Redesigning a nanobody interface with a beta helix protein

The starting design was a 123-residue nanobody whose three CDR loops lay across the strands and loops of its target, a right-handed beta helix domain-containing protein from unclassified Bacteroidota.

Target: MDNATVLSSDFGIGHLWECGAGFSFEENDFSKYFDGPVSNYFGIIINNSEAVNEVYKNNFSGLSYANYADRKNWGGTDYEGPTYYCNENEKNYADFYVVDKLLNHSPHSGIVSFQGDDNHVAGNTSTQNEARWHFYNGGEHLVAYYYNQNNSIEIPELSKTHHVARVPKNLTYTCPSHYGGSADL

Starting binder: QVQLQESGGGLVQAGGSLRLTCALSERTFPILAMGWFRQPPGKEREFVASLDLVFGTTHYTDSVKGRFTISRDNAENTLYLQMNSLKTEDTAVYYCAAEGPGPLDDPGSYDYWGQGTQVTVSS

A model of the two together, with the target as the first chain:
Amino acid sequence: MDNATVLSSDFGIGHLWECGAGFSFEENDFSKYFDGPVSNYFGIIINNSEAVNEVYKNNFSGLSYANYADRKNWGGTDYEGPTYYCNENEKNYADFYVVDKLLNHSPHSGIVSFQGDDNHVAGNTSTQNEARWHFYNGGEHLVAYYYNQNNSIEIPELSKTHHVARVPKNLTYTCPSHYGGSADL
Amino acid sequence: QVQLQESGGGLVQAGGSLRLTCALSERTFPILAMGWFRQPPGKEREFVASLDLVFGTTHYTDSVKGRFTISRDNAENTLYLQMNSLKTEDTAVYYCAAEGPGPLDDPGSYDYWGQGTQVTVSS
């Protein structure tokens, strides 16, 4: 968390991560504590971070944008960029939102092309059907999003996705905690 | 739905100043970016200035840098374009635009547009 910053301004409040080594946000609770004067509540903002990054097993509740990725967050490979695994989303306007607010597109705009793969689903959930966007990808490159089709709260609704290839699988990701020794490495 | 209304256009002599105002009359979801575009007579709409509402950063087309200033008043939900040292080539219909996931200088990136306000700069 050495490079993370709390963004607090007239425009919004959230946790900002910019330009640095790879990072991991794990098992945190990001929620709106009260209605304030700001227009937007952000969970995690990732801005110009092209490294291998992981947002894992967090709770995002009552936010404007739970995970907001802007500008250059793709390192150019299948695995360099933010991956969003096992997060629990509830009552957000957007659960995962990718944009590119540069004047010109960069080949490194957006995020990594894969959220999961044939052997590993993303495991994110949305337990309230209030979100406008489960996953919005405003980047040039398509994002393949792998999900467990047998768990209804893991299914990203077609009408709530944009520029995302929804890849259904018959796989369960147990989403182990990294703190309690339940995930033997 | 977001509704945008420009005002503050008019006739001004070269070297003069105008301030354009864009009022957002209603907002049902968070807005992340706003911008100003212009359409000169007989030409396509072109980028003037933008404001990234998340980071508060501004961008300008080269021909207006140092002369135009984009700003926002959060309390009033209002975007401004202060235009100083106006030139005859600044004559255009000026449009306010809001919300878009793509490049800030691409009119196709913006979802909501105002009706436009005429700015005429006489020599």

All structures and effects came from comparing computed predictions, and none was measured. Numbering is sequential along each chain and follows no antibody scheme.

In the binder's CDR1, P30 and L32 rested among target aromatics, including Y65. In CDR2, L53, V54 and F55 covered target F11, F42, Y68 and L16, while D52 formed salt bridges with target R71 and K101. CDR3 ran along the target loop from D100 to H105. Each mutant was made from the template, meaning the best binder design so far.

1. F55W changed a CDR2 phenylalanine that touched target L16, N47 and R71. With it in place, the target was predicted to be engaged better than by the starting design, and the mutant became the template. The tryptophan lay against target I45, N47, D70 and R71 and hydrogen-bonded to D70. Its broader ring and NH donor probably suited this partly polar patch.

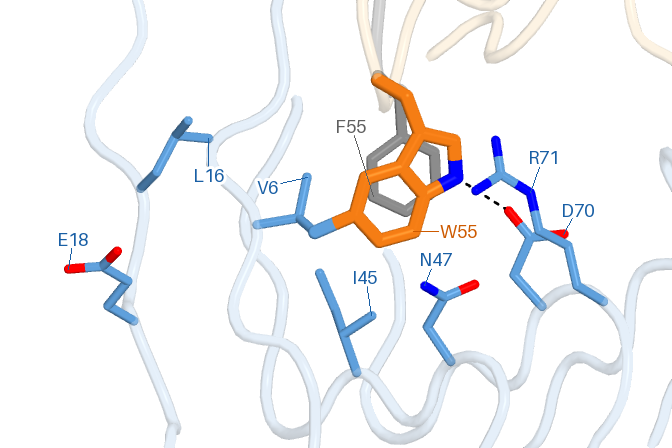
F55W near target I45, N47, D70 and R71, with the old side chain gray, the new one orange and target residues blue. Dashes in these pictures mark polar contacts in a single prediction; the description keeps to bonds found in a majority of the models.

2. L32I and D105N altered a CDR1 leucine among target F42, Y65, Y68 and Y97 and a CDR3 aspartate against target L103. Versus the template, the mutant was predicted to bind about equally well, and it was set aside. I32 traded target F42 and Y97 for K101, while N105 stayed on L103, suggesting that gains and losses balanced.

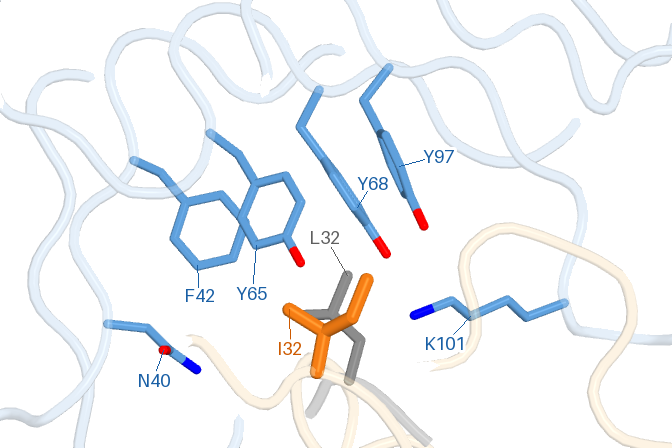
L32I with target F42, Y65, Y68, Y97 and K101.

3. I31Y, at a CDR1 residue that grazed target N40, was combined with L32I and D105N. In silico this looked like a binding upgrade, and all three mutations were kept. Y31 made a backbone hydrogen bond with target N40. Since only I31Y distinguished this mutant from the previous one, it accounted for the difference, perhaps by settling the backbone against the target.

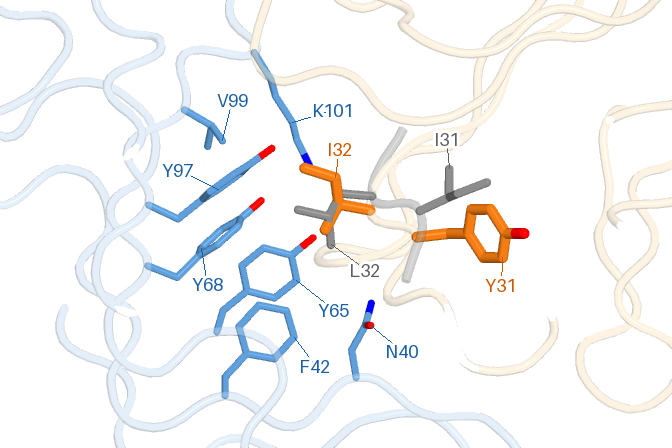
L32I and I31Y with target N40, Y65, Y68 and Y97.

4. I32F replaced the isoleucine lying against target Y65, Y68 and Y97. With it in place, predicted engagement was far worse, and the template stood. The ring met target F11, Y41, F42 and Y65, leaving Y68 and Y97, and binder P30 lost target Y93. Phenylalanine was probably too bulky for the space between the tyrosines.

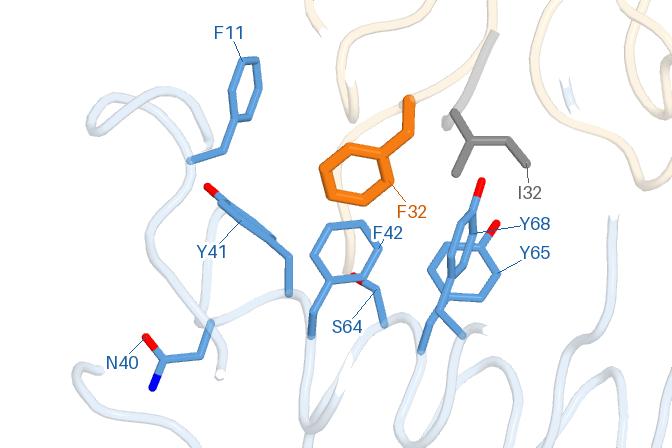
I32F with target F11, Y41, F42, Y65 and Y68.

5. V54F enlarged a CDR2 valine that touched target F42 and Y68. Versus the template, the mutant was predicted to be a far weaker binder and was dropped. It could not be placed reliably on the target, so crowding by the ring was only a plausible explanation.

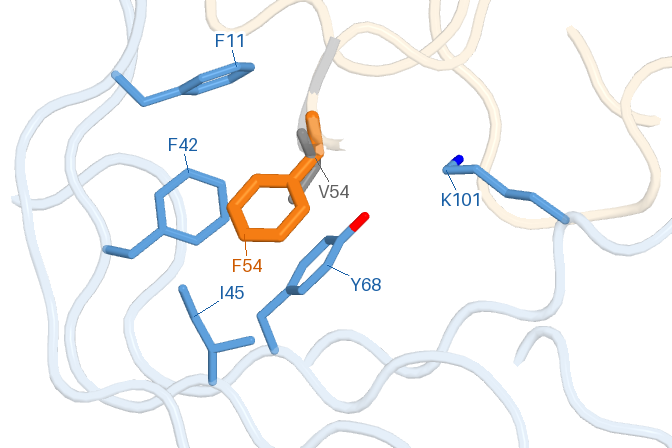
V54F with target F11, F42, I45 and Y68.

6. P30S and P103N replaced a CDR1 proline against target Y65 and Y93 and a CDR3 proline that skimmed target D100 to L103. In silico the pair looked like a large downgrade and was discarded. N103 hydrogen-bonded to the target backbone at D100 and L103, but S30 kept only glancing contacts. Losing the proline against the tyrosines may have been costly, although neither mutation was tested alone.

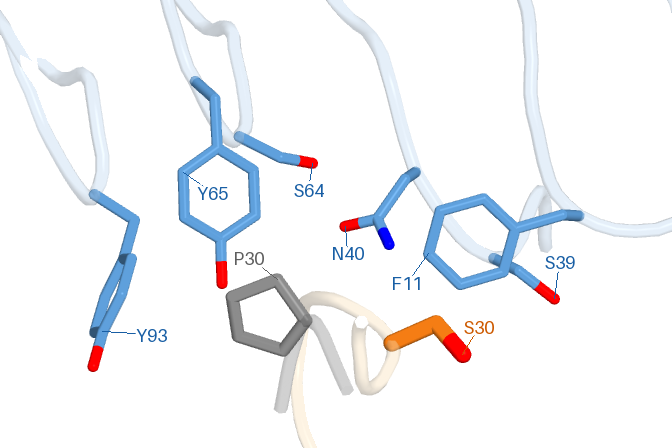
P30S with target S39, N40, Y65 and Y93.

7. R27M and V54L changed a CDR1 arginine touching target V38 and the valine on target F42 and Y68. With both in place, the target was predicted to be engaged worse, and neither was kept. M27 had no lasting contact, while L54 additionally reached target I45. Either the lost contact or the added bulk could have been responsible.

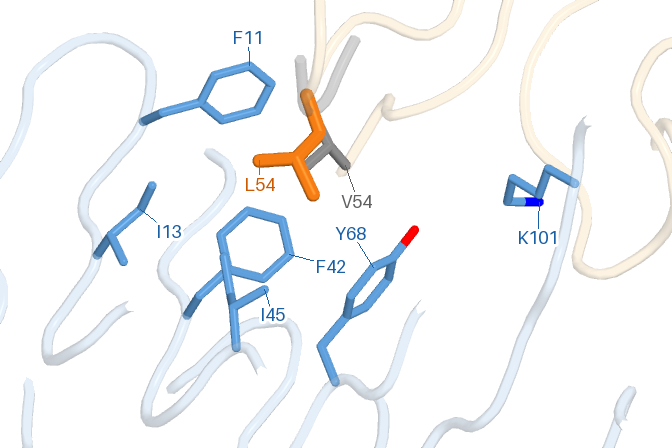
V54L with target F42, I45 and Y68.

8. V54L alone lengthened the same side chain beside target F42 and Y68. Versus the template, the mutant was the weaker predicted binder and was dropped. Leucine again reached target I45, but binder I32 lost target Y97. The mutation was thus unfavorable without R27M, possibly because its extra volume displaced neighboring contacts.

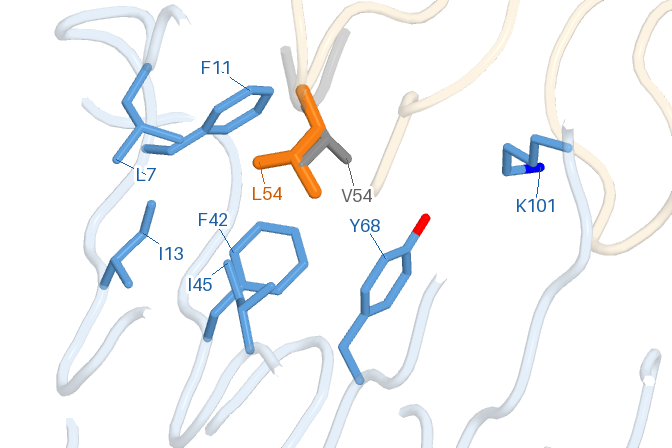
V54L with target F11, F42, I45 and Y68.

9. V54I kept valine's beta branch at the contact with target F42 and Y68 while adding a carbon. Computationally it looked like a downgrade, and valine stayed. Isoleucine retained both partners and added target F11. As with leucine and phenylalanine, size was the likely difficulty: touching more residues did not mean fitting better.

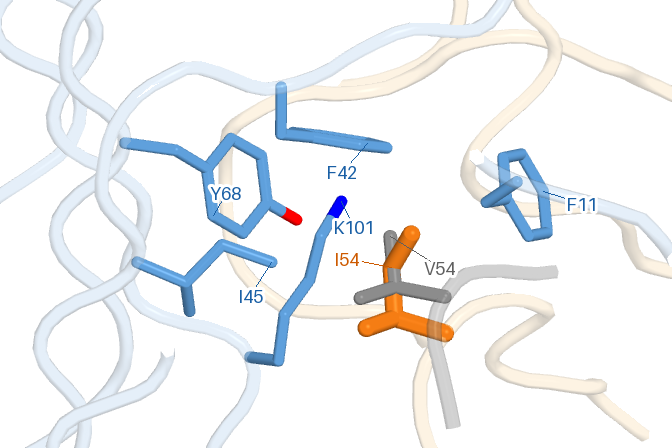
V54I with target F11, F42 and Y68.

10. P101N replaced a CDR3 proline that touched target V99, Y136 and G138 and shared a backbone hydrogen bond with target D100. With it in place, predicted engagement improved, and the mutation joined the template. The asparagine lay against target Y136 and hydrogen-bonded to it. Pairing an amide with this tyrosine apparently outweighed the contacts given up.

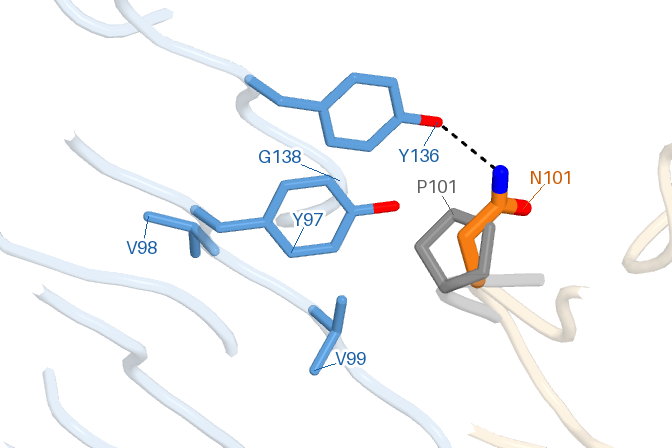
P101N with target Y97, V99, Y136 and G138.

11. T28N and Y31N changed a CDR1 threonine with no stable contact and the tyrosine that made a backbone hydrogen bond with target N40. The mutant was predicted to bind more strongly than the template and replaced it. N28 only brushed target V38 and S39, whereas N31 made backbone hydrogen bonds with target N40 and Y65. Binder I32 gained target V99 and K101, and binder N101 bonded to target Y97. CDR1 probably sat better, though neither mutation could be credited alone.

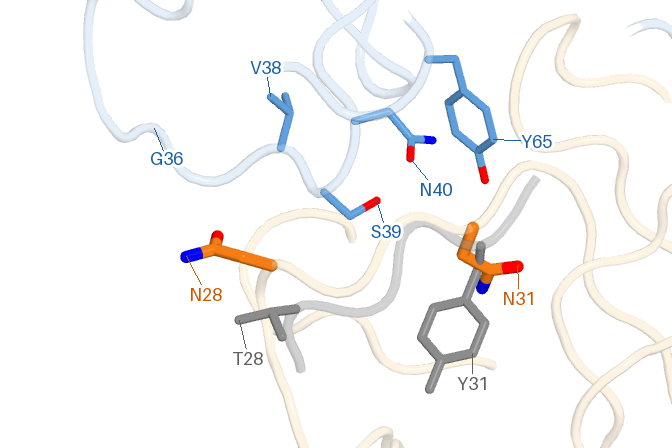
Y31N and T28N with target V38, S39, N40 and Y65.

12. N105L replaced the CDR3 asparagine resting on target L103. In silico it looked like a large downgrade and was rejected. Leucine still touched L103, but backbone hydrogen bonds from binder L104 to target K101 and binder N31 to target Y65 disappeared. A polar residue, whether aspartate or asparagine, may have supported the loop's shape; the local contact did not explain the loss.

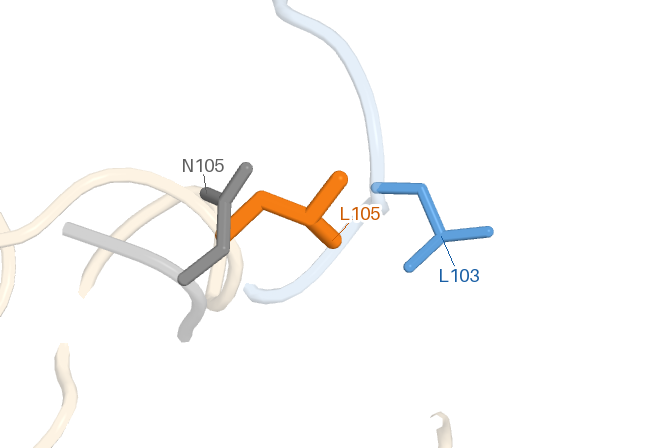
N105L beside target L103.

13. D52Q neutralized and lengthened a CDR2 aspartate that formed a salt bridge with target K101 close to the like-charged target D70. With glutamine in place, predicted engagement was far worse, and aspartate stayed. No dependable pose emerged, but the salt bridge probably mattered more than any relief from repulsion.

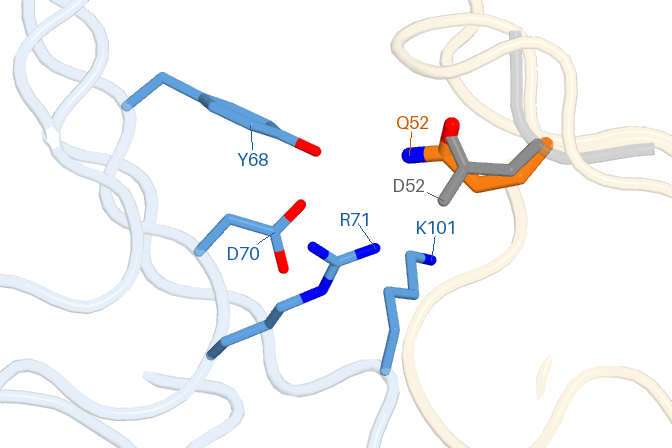
D52Q with target Y68, D70, R71 and K101.

14. N28W, N31D and G102E altered residues that, respectively, brushed target V38 and S39, bonded to target N40 and Y65, and grazed target D100 and K101. Versus the template, the mutant was predicted to bind far more weakly and was discarded. Its placement was too uncertain to reveal a cause, although added negative charge may have suited this acidic target poorly.

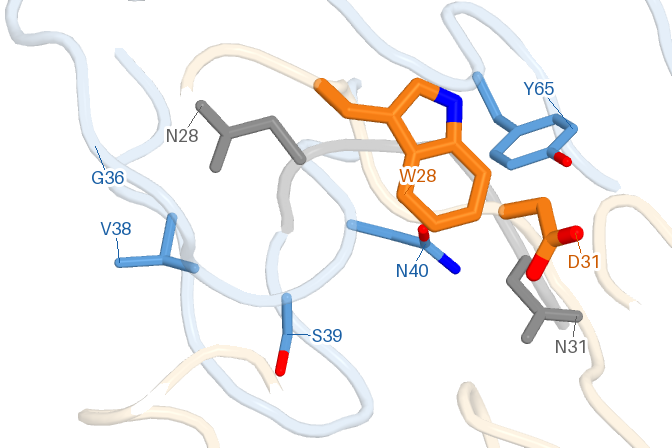
N31D and N28W with target V38, S39, N40 and Y65.

15. I32N and V54T put polar groups in place of the isoleucine among target F42, Y65, Y68, Y97, V99 and K101 and the valine on target Y68. Computationally this looked like a severe downgrade, and the template was retained. The binder shifted, and neither new residue held a contact. Burying polar groups against the aromatic surface was probably unfavorable, though each mutation's share was unknown.

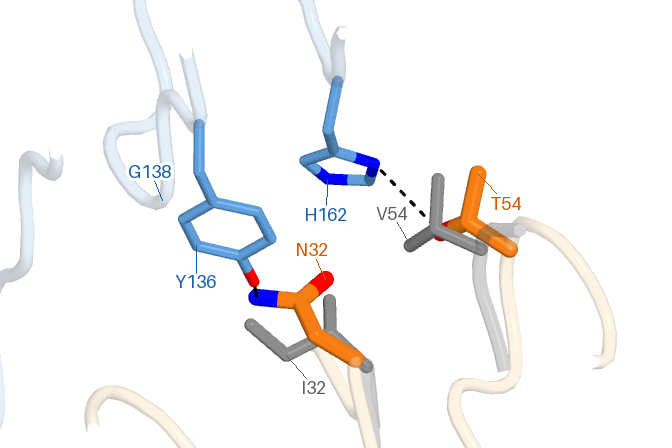
I32N and V54T, with the old binder laid onto the new pose and target Y136, G138 and H162 drawn.

16. N31S, V54L and G56D changed the asparagine bonded to target N40 and Y65, the valine on target Y68, and a CDR2 glycine without a regular partner. With these in place, the target was predicted to be engaged far worse, and none was kept. S31 lost the hydrogen bonds, L54 added target F42 and I45, and D56 found no partner. Binder I32 left target Y65, Y97 and V99, suggesting that the combination had unseated CDR1.

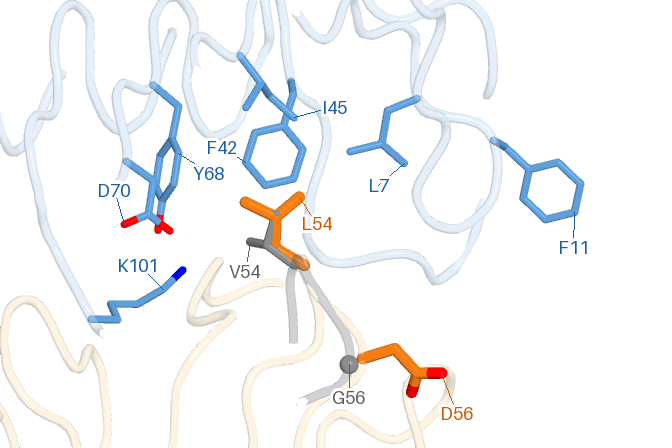
V54L and G56D with target F42, I45, Y68 and D70.

17. E99D and L104F changed a CDR3 glutamate hydrogen-bonded to target Y65 and Y97 and a leucine against target K101. Versus the template, the mutant was predicted to be about as good a binder and was not adopted. The shorter D99 lost its hydrogen bonds, while F104 kept a backbone bond with target K101 and lay on target L102 and L103. The effects may have cancelled.

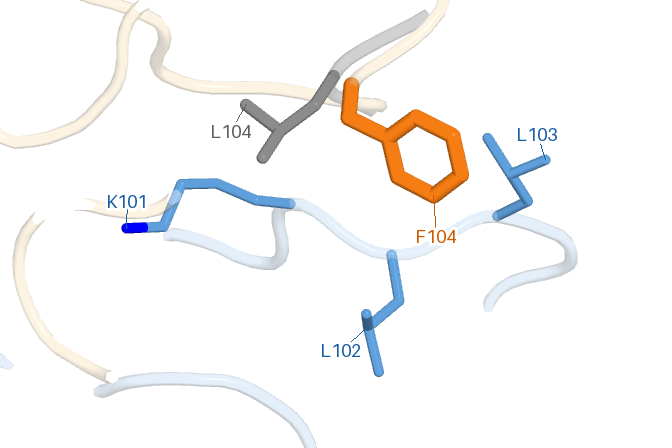
L104F with target K101, L102 and L103.

18. P30D replaced the CDR1 proline against target S64, Y65 and Y93. In silico it looked like a large downgrade and was rejected. The aspartate hydrogen-bonded to target Y93, Y97 and W133, but the pose shifted, binder N31 lost its backbone bonds, and binder I32 left target Y65. Consistent with the mutant containing P30S, proline's rigid, nonpolar ring probably held CDR1 in register.

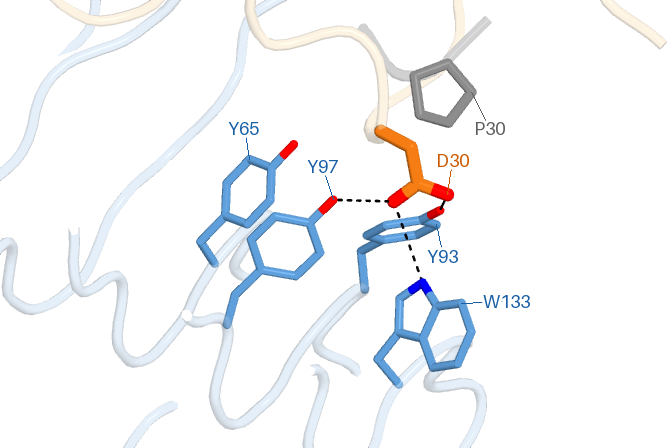
P30D, with the old binder laid onto the new pose and target Y65, Y93, Y97 and W133 drawn.

The best design was mutant 11, which differed from the start by T28N, I31N, L32I, F55W, P101N and D105N. It was predicted to bind far better than the starting design, with a confidently modelled interface.

Final binder: QVQLQESGGGLVQAGGSLRLTCALSERNFPNIAMGWFRQPPGKEREFVASLDLVWGTTHYTDSVKGRFTISRDNAENTLYLQMNSLKTEDTAVYYCAAEGNGPLNDPGSYDYWGQGTQVTVSS

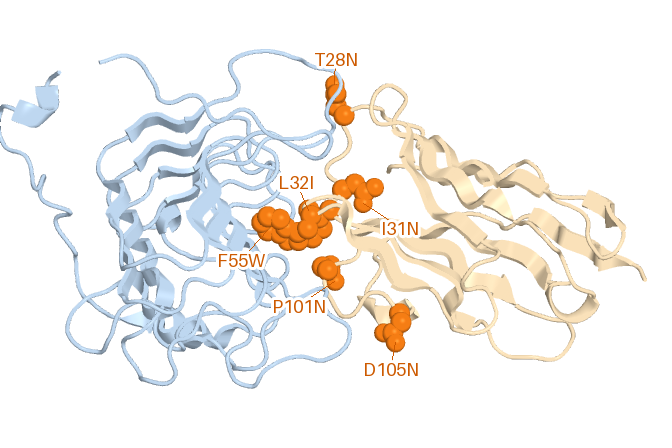
The whole final complex, with the target pale blue, the binder pale orange and side chains that differ from the start as orange spheres.

Overall, the predictions favored compact nonpolar binder residues on the target's aromatic surface: proline at 30, isoleucine or leucine at 32, and valine at 54. Around these they favored polar pairings, with binder W55 bonding to target D70, binder D52 bridging to target K101, binder N101 bonding to target Y97 and Y136, and binder N31 making backbone bonds with target N40 and Y65. They disfavored larger residues at 54, phenylalanine at 32, polar residues at 32 and 54 together, leucine in place of a polar residue at 105, and the loss of P30 or D52.